# Substitutions in a minibinder against an ArsR family transcriptional regulator

The target is an ArsR family transcriptional regulator.

Target sequence: MIAEQTHRIFWALGDETRQALLDWLVAEGKGTATELSGRLPISRQAVSRHLAEMEAAGLLSSEHVGRETIFRPSPDAFEVALTWLSRRARMWDSTLQRLKAHAEDRAQS

Starting binder sequence: MLEKIKKLADAVVRIKKAFEKNGLESMAKYFGIIPPEEIAKELLKRGKSLEEAIEELTEIKEALDEAVEELRAA

Co-folded model of the target and the binder:
Amino acid sequence: MIAEQTHRIFWALGDETRQALLDWLVAEGKGTATELSGRLPISRQAVSRHLAEMEAAGLLSSEHVGRETIFRPSPDAFEVALTWLSRRARMWDSTLQRLKAHAEDRAQS
Amino acid sequence: MLEKIKKLADAVVRIKKAFEKNGLESMAKYFGIIPPEEIAKELLKRGKSLEEAIEELTEIKEALDEAVEELRAA
């Protein structure tokens, strides 16, 4: 569950186009796929797909207003990602401690 | 107020770059799924010594630590 959500965050933020979309939405506060497609050299359908991926990761929220979907930056992903990254850092510390102990045991033999 | 989201994006880029620096870019997108033990196994499979694998994992862990510190400061 938490690992799957983190995978979505990495996937969503690992693309230069999605980072550019996020930068625009942070600067403007909100946007639609139509407005954003005028800013990037990609189709409106591609923009819509990127926005859906970012929403699924919790980076954006959306609201239907008339025929349009308005996307806004959402802080929901921040606390999830911070909590998860903190746990990953502890897991990496534990793994590294075990590997270092193993290497020391080899050196003693 | 929305600077937190940008800080999160920067943190992800930092972690991805640490993977790339160590030749592990194919595994970076799976960072949230792959346990660090599996990354160590891959490095050993590539012919790295245990000591070399520890060093490379430590560099990624340092990027993780820096990312966490930046996000907590935001």

All structures and binding outcomes described here are computed, not measured.

## Design 1: I5L/L57M

The binder substitutions I5L/L57M are predicted to stabilize the complex. In helix 1, Leu5 trades isoleucine's contact with target Leu22 for Pro73, keeping Ser74 and Pro75. In helix 3, Met57 stays against target Trp92 but leaves Leu96. Both positions remain hydrophobic, so the gain may reflect shape. The pair is carried forward.

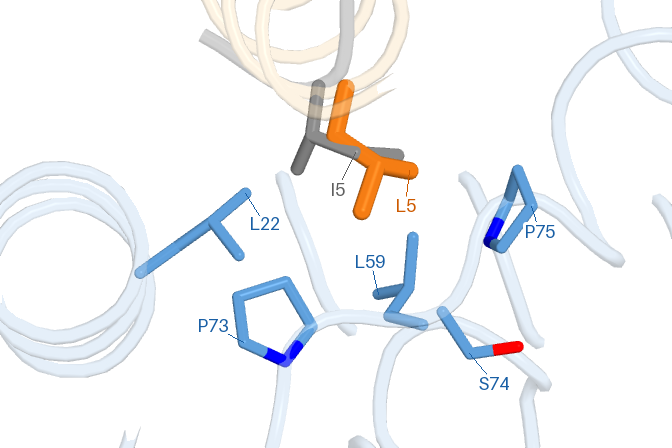
I5L near target Leu22, Pro73, Ser74 and Pro75, with the old side chain gray, the new one orange and target residues blue. These views use one predicted model apiece and draw its polar contacts as dashes; some don't hold up in repeat predictions, and the text doesn't count them.

## Design 2: E37D/A40Q

Computed binding is about the same with E37D/A40Q, both in helix 2. The shorter Asp37 packs less against target Thr95 but preserves the hydrogen bond to it and the salt bridge to Arg98. Gln40 meets target Leu99 as alanine does. Neither substitution is kept.

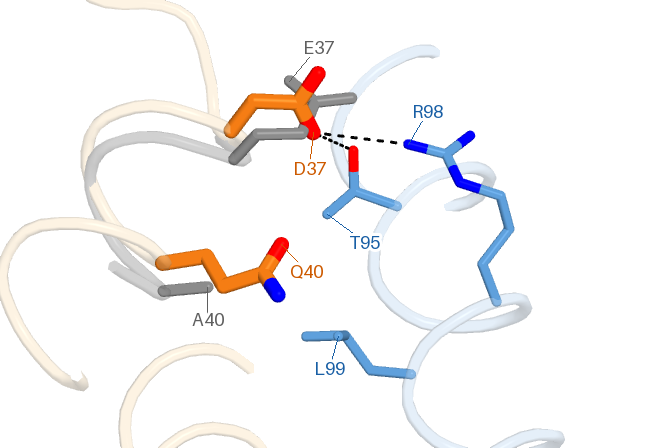
E37D and A40Q with target Thr95, Arg98 and Leu99.

## Design 3: L8K/F31L/P36F

The calculation strongly disfavors L8K/F31L/P36F. Lys8 in helix 1 retains target Phe78 but loses Leu13 and Ala81. Loop residue Leu31 loses a backbone hydrogen bond to target Arg88, and Phe36 in helix 2 keeps target Trp92 without Met91 or Thr95. A charge in a hydrophobic patch is plausibly costly, though any of the three could contribute. All are discarded.

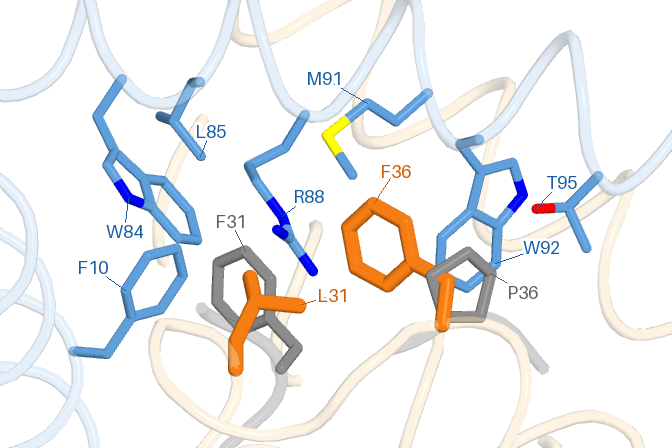
F31L and P36F with target Phe10, Arg88, Met91, Trp92 and Thr95.

## Design 4: G32S/I54T

G32S/I54T gives a better predicted binder. Gly32 in the binder's loop only grazes the target, whereas serine rests against target Phe10 and Trp84 and hydrogen-bonds to His7. Its backbone also takes over binder Phe31's hydrogen bond to target Arg88. In helix 3, Thr54 keeps target Lys100 but loses Leu99. Better loop anchoring is a likely explanation, although serine is not tested alone. Both substitutions are kept.

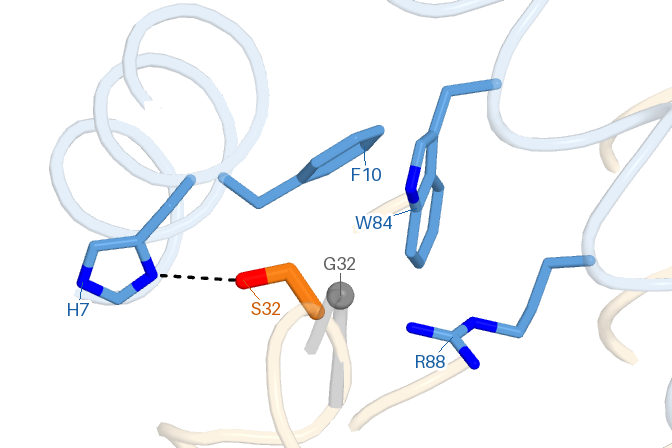
G32S with target His7, Phe10, Trp84 and Arg88.

## Design 5: V12M/L50F

With V12M/L50F, computed binding goes down. Met12 in helix 1 touches target Phe10 and Leu13, just as valine does. Phe50 in helix 3 adds target Leu99 to His102, Ala103 and Arg106. The contacts do not explain the decline, and design 4 remains the best design so far.

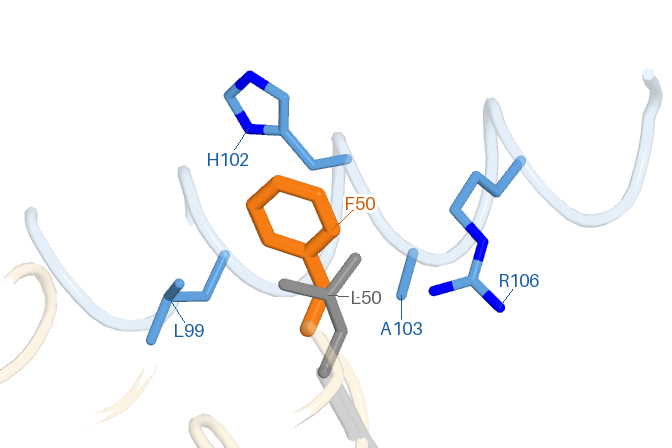
L50F with target Leu99, His102, Ala103 and Arg106.

## Design 6: P36A/E37D/K61Y

P36A/E37D/K61Y is less likely to bind, by the model. Ala36 lacks proline's contact with target Met91. In helix 3, Tyr61 keeps lysine's neighbors but cannot form its salt bridge to target Asp93. Asp37 gains a salt bridge to target Arg98, apparently too little to compensate, and the set is dropped.

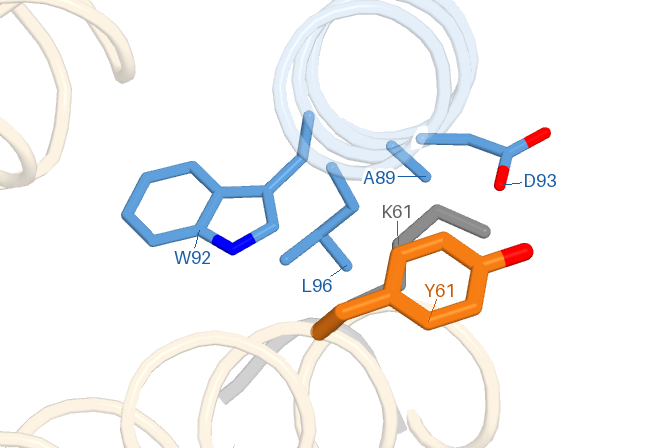
K61Y with target Ala89, Trp92, Asp93 and Leu96.

## Design 7: L2I/P36M/I60F

Computed binding falls sharply with L2I/P36M/I60F. In helix 1, residue 2 shifts from target Pro73 to Val26. Met36 exchanges target Met91 for Leu96, while Phe60 in helix 3 stays against target Trp92. The binder's Ser32 also loses target Phe10 and its backbone bond to Arg88. Replacing the rigid proline may unsettle the preceding loop, but that effect is not isolated. None is retained.

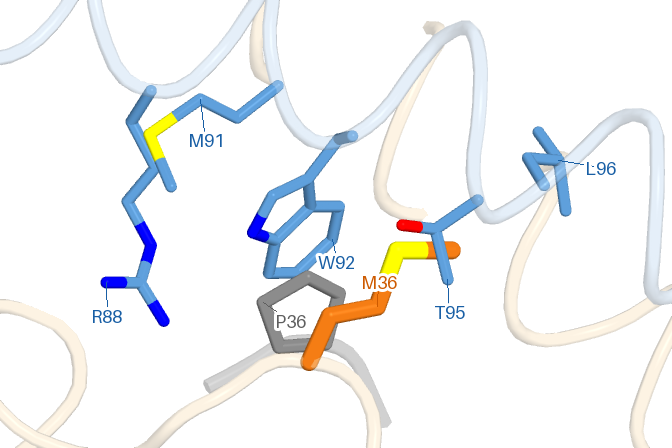
P36M with target Met91, Trp92, Thr95 and Leu96.

## Design 8: S32M/A53D

S32M/A53D is predicted to destabilize the complex greatly. Met32 reaches target Thr6 and Leu85 and makes a backbone hydrogen bond to Trp84, but gives up serine's bonds to His7 and Arg88. Asp53 in helix 3, like alanine, only skims target Leu99. The altered loop bonding or a carboxylate near that nonpolar side chain could be responsible. Both are rejected.

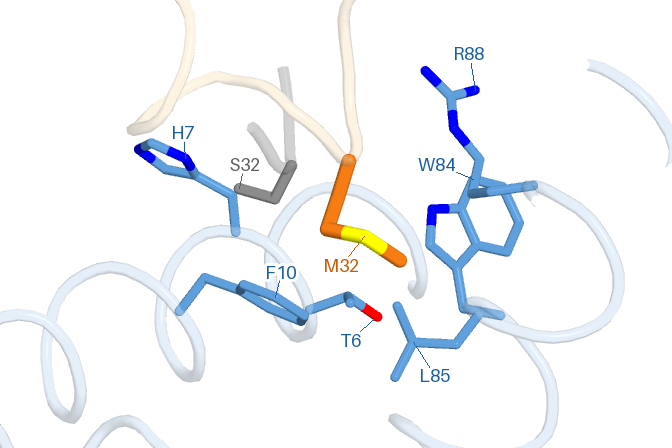
S32M with target Thr6, His7, Phe10, Trp84 and Arg88.

## Design 9: K16V/L50F/M57L

K16V/L50F/M57L makes a much poorer predicted binder. Lys16 in helix 1 hydrogen-bonds to the backbone of target Gly14, whereas the short, nonpolar valine makes no lasting contact. Phe50 adds target Leu99, and Leu57 adds target Leu96 and Leu99. The lost hydrogen bond may matter, but L50F also appears in the disfavored design 5. The set is discarded.

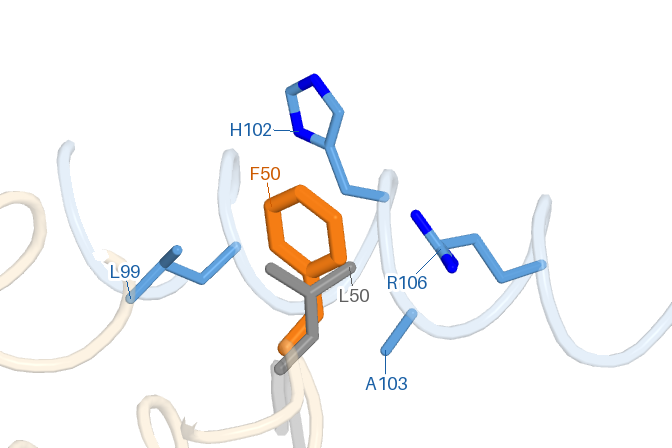
L50F beside target Leu99, His102, Ala103 and Arg106.

## Design 10: F31Y/D65Y

F31Y/D65Y is disfavored by the calculation. Tyr31 keeps target Phe10, but both it and binder Ser32 lose target Trp84. In helix 3, Tyr65 gains packing against target Ala89 and a hydrogen bond to Asp93. The extra hydroxyl at position 31 may fit poorly among the target's aromatic rings, outweighing those gains. Neither is kept.

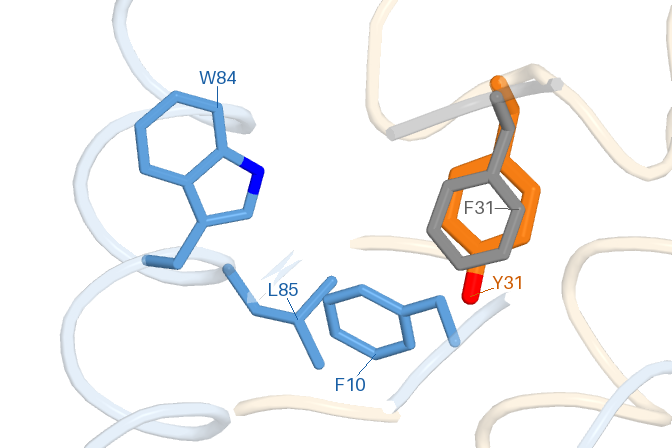
F31Y with target Phe10, Trp84 and Leu85.

## Design 11: L5I/M57L

Restoring two starting residues with L5I/M57L lowers computed binding. Ile5 regains target Leu22 and Pro75 but loses Pro73, and Leu57 regains target Leu96. Binder Leu50 meanwhile loses target Arg106. The result agrees with design 1 and supports keeping Leu5 and Met57, without showing which matters more.

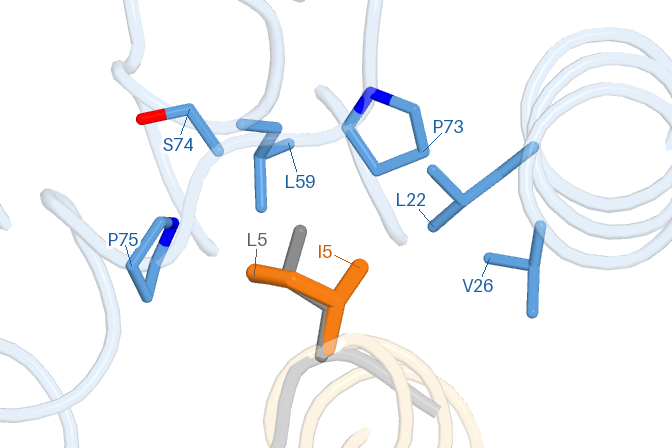
L5I with target Leu22, Pro73, Ser74 and Pro75.

## Design 12: L2A/I33K

Computed binding goes up with L2A/I33K. The small Ala2 gives up target Pro73 and only brushes Val26, while binder Leu5 gains target Leu22. In the loop, Lys33 lies against target His7 as isoleucine does. A smaller residue at position 2 may let helix 1 settle, though the contacts offer only a weak explanation. This becomes the best design so far.

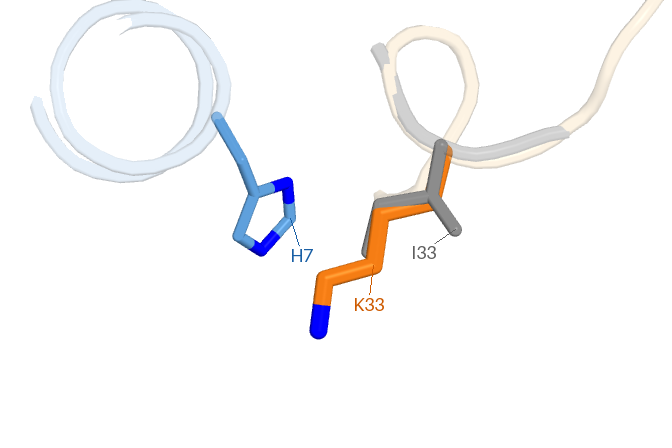
I33K with target His7.

## Design 13: T58H/K61Y

T58H/K61Y leaves predicted stability essentially unchanged. His58 in helix 3 makes fuller contact with target Leu96 than threonine does, while Tyr61 again forfeits the salt bridge to target Asp93. New packing may offset the lost charge pair. Neither is adopted.

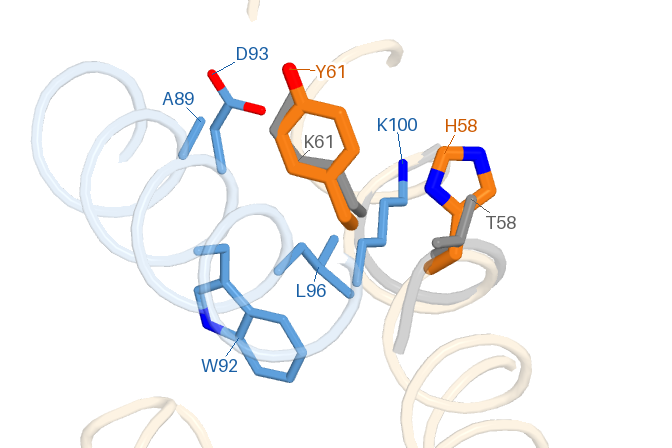
K61Y and T58H with target Trp92, Asp93 and Leu96.

## Design 14: N22Q/I34Y/L64I

By the model, N22Q/I34Y/L64I is about as likely to bind as the best design so far. Position 22 in helix 1 has no persistent target contact with either side chain. Loop residue Tyr34 loses the backbone hydrogen bond to target Arg88, while Ile64 in helix 3 adds target Ala89 to Trp92. These effects may cancel, and design 12 stands.

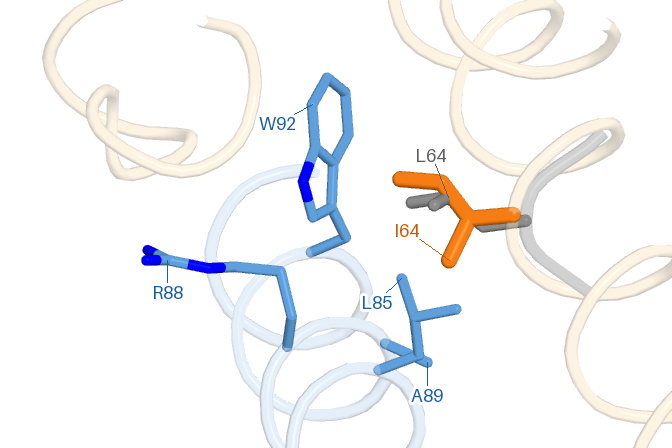
L64I with target Leu85, Arg88, Ala89 and Trp92.

## Design 15: K6L/A9K/T54I

The calculation favors K6L/A9K/T54I. In helix 1, Leu6 surrenders lysine's salt bridge to target Asp23 and instead nestles against Leu22, Asp23 and Val26. Lys9, about one helical turn along, takes over that bridge and touches target Leu13 and Gln19, though alanine's backbone bond to Gln19 is lost. Ile54 recovers target Leu99. The gain plausibly comes from adding hydrophobic contact while preserving the charge pair. All three are carried forward.

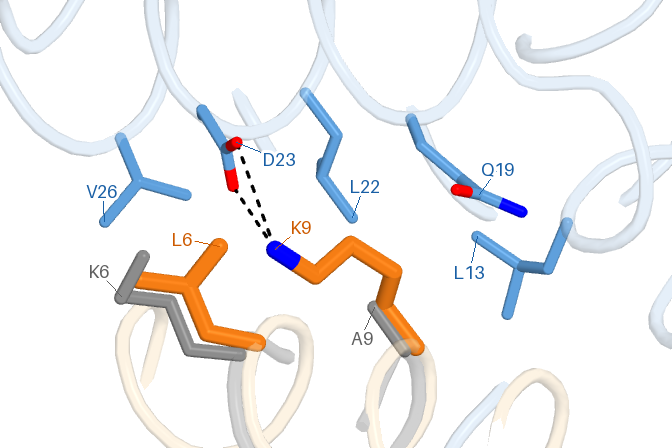
A9K and K6L with target Leu13, Gln19, Leu22, Asp23 and Val26.

## Design 16: V12T/A40F/L64I

Computed binding holds roughly steady with V12T/A40F/L64I. Thr12, similar in shape to valine, keeps target Phe10 and Leu13. Phe40 engages target Leu99, and Ile64 adds target Leu85. However, binder Leu50 loses Leu99, so packing there may simply be redistributed. The substitutions are not kept.

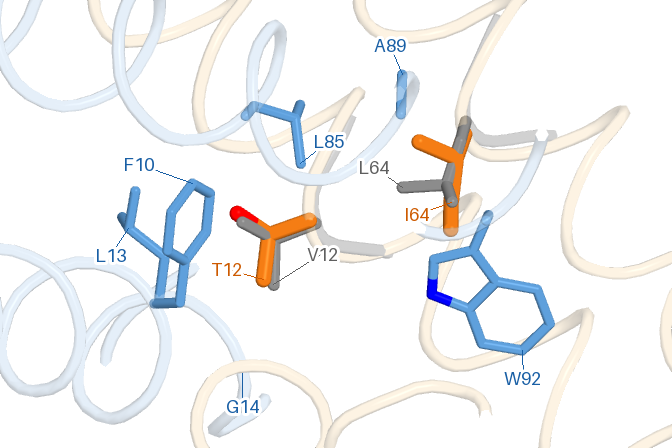
L64I and V12T with target Phe10, Leu13, Leu85, Ala89 and Trp92.

## Design 17: V12T/V13I/A40F

V12T/V13I/A40F is neither clearly favored nor disfavored by the calculation. Thr12 again preserves valine's contacts, and Phe40 again replaces binder Leu50 against target Leu99. The larger Ile13 in helix 1 reaches target Gln19, while binder Leu6 loses target Asp23. These exchanges appear to balance, and none is adopted.

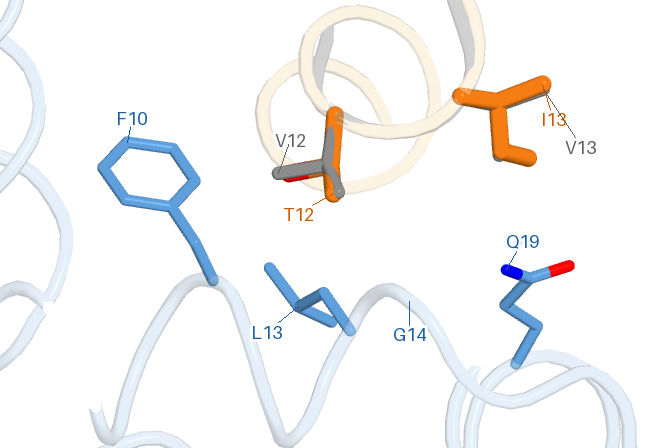
V12T and V13I with target Phe10, Leu13 and Gln19.

## Design 18: Y30N/P35T/L64I

Y30N/P35T/L64I yields a comparable predicted binder. In the loop, Asn30 still meets target Trp11, and Thr35 contacts target Met91 more fully than proline does. Ile64 keeps target Ala89 and Trp92, while binder Met57 loses target Leu96. The three substitutions seem tolerated together but are not carried forward.

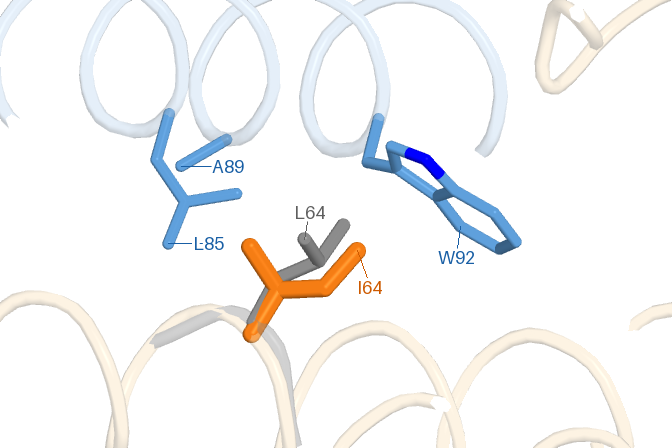
L64I with target Leu85, Ala89 and Trp92.

## The final design: L2A/I5L/K6L/A9K/G32S/I33K/L57M

Design 15 is the best overall and a far better predicted binder than the start, with a confidently modelled interface. Position 54 has returned to its original isoleucine.

Final binder sequence: MAEKLLKLKDAVVRIKKAFEKNGLESMAKYFSKIPPEEIAKELLKRGKSLEEAIEEMTEIKEALDEAVEELRAA

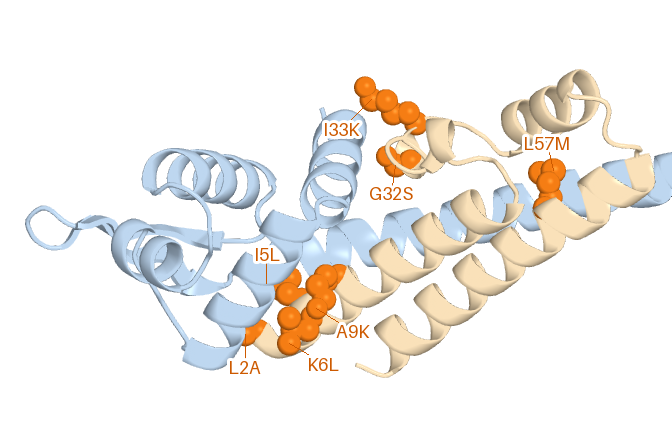
The final complex, with the target pale blue, the binder pale orange and side chains that differ from the start as orange spheres.

## What this target wants from a binder

Along helix 1, the predictions favor leucines at binder positions 5, 6 and 8, covering a nonpolar target surface that includes Leu13, Leu22, Val26, Pro73 and Phe78. They also favor lysines at 9 and 16, which reach target Asp23 and the Gly14 backbone, respectively. A compact valine or threonine suits position 12, and alanine suffices at 2.

In the loop and helix 2, the favored arrangement has Phe31 against target Phe10, a small Ser32 hydrogen-bonding to target His7 and Arg88, and Pro36 against target Met91, Trp92 and Thr95. Either acidic residue at 37 can pair with target Arg98.

Along helix 3, the predictions favor hydrophobic Met57, Ile60 and Leu64 around target Trp92, with Lys61 bridging to target Asp93. Binder Leu50 and Ile54 cover target Leu99.

The disfavored designs suggest avoiding a charge at binder position 8 or 53, larger side chains at 12, 32, 50 or 60, and replacement of Lys16, Phe31 or Pro36. Each caution is an inference from substitutions made in combination. Extra contacts alone often bring no predicted gain, so added packing is most promising where it leaves the salt bridges and loop hydrogen bonds in place.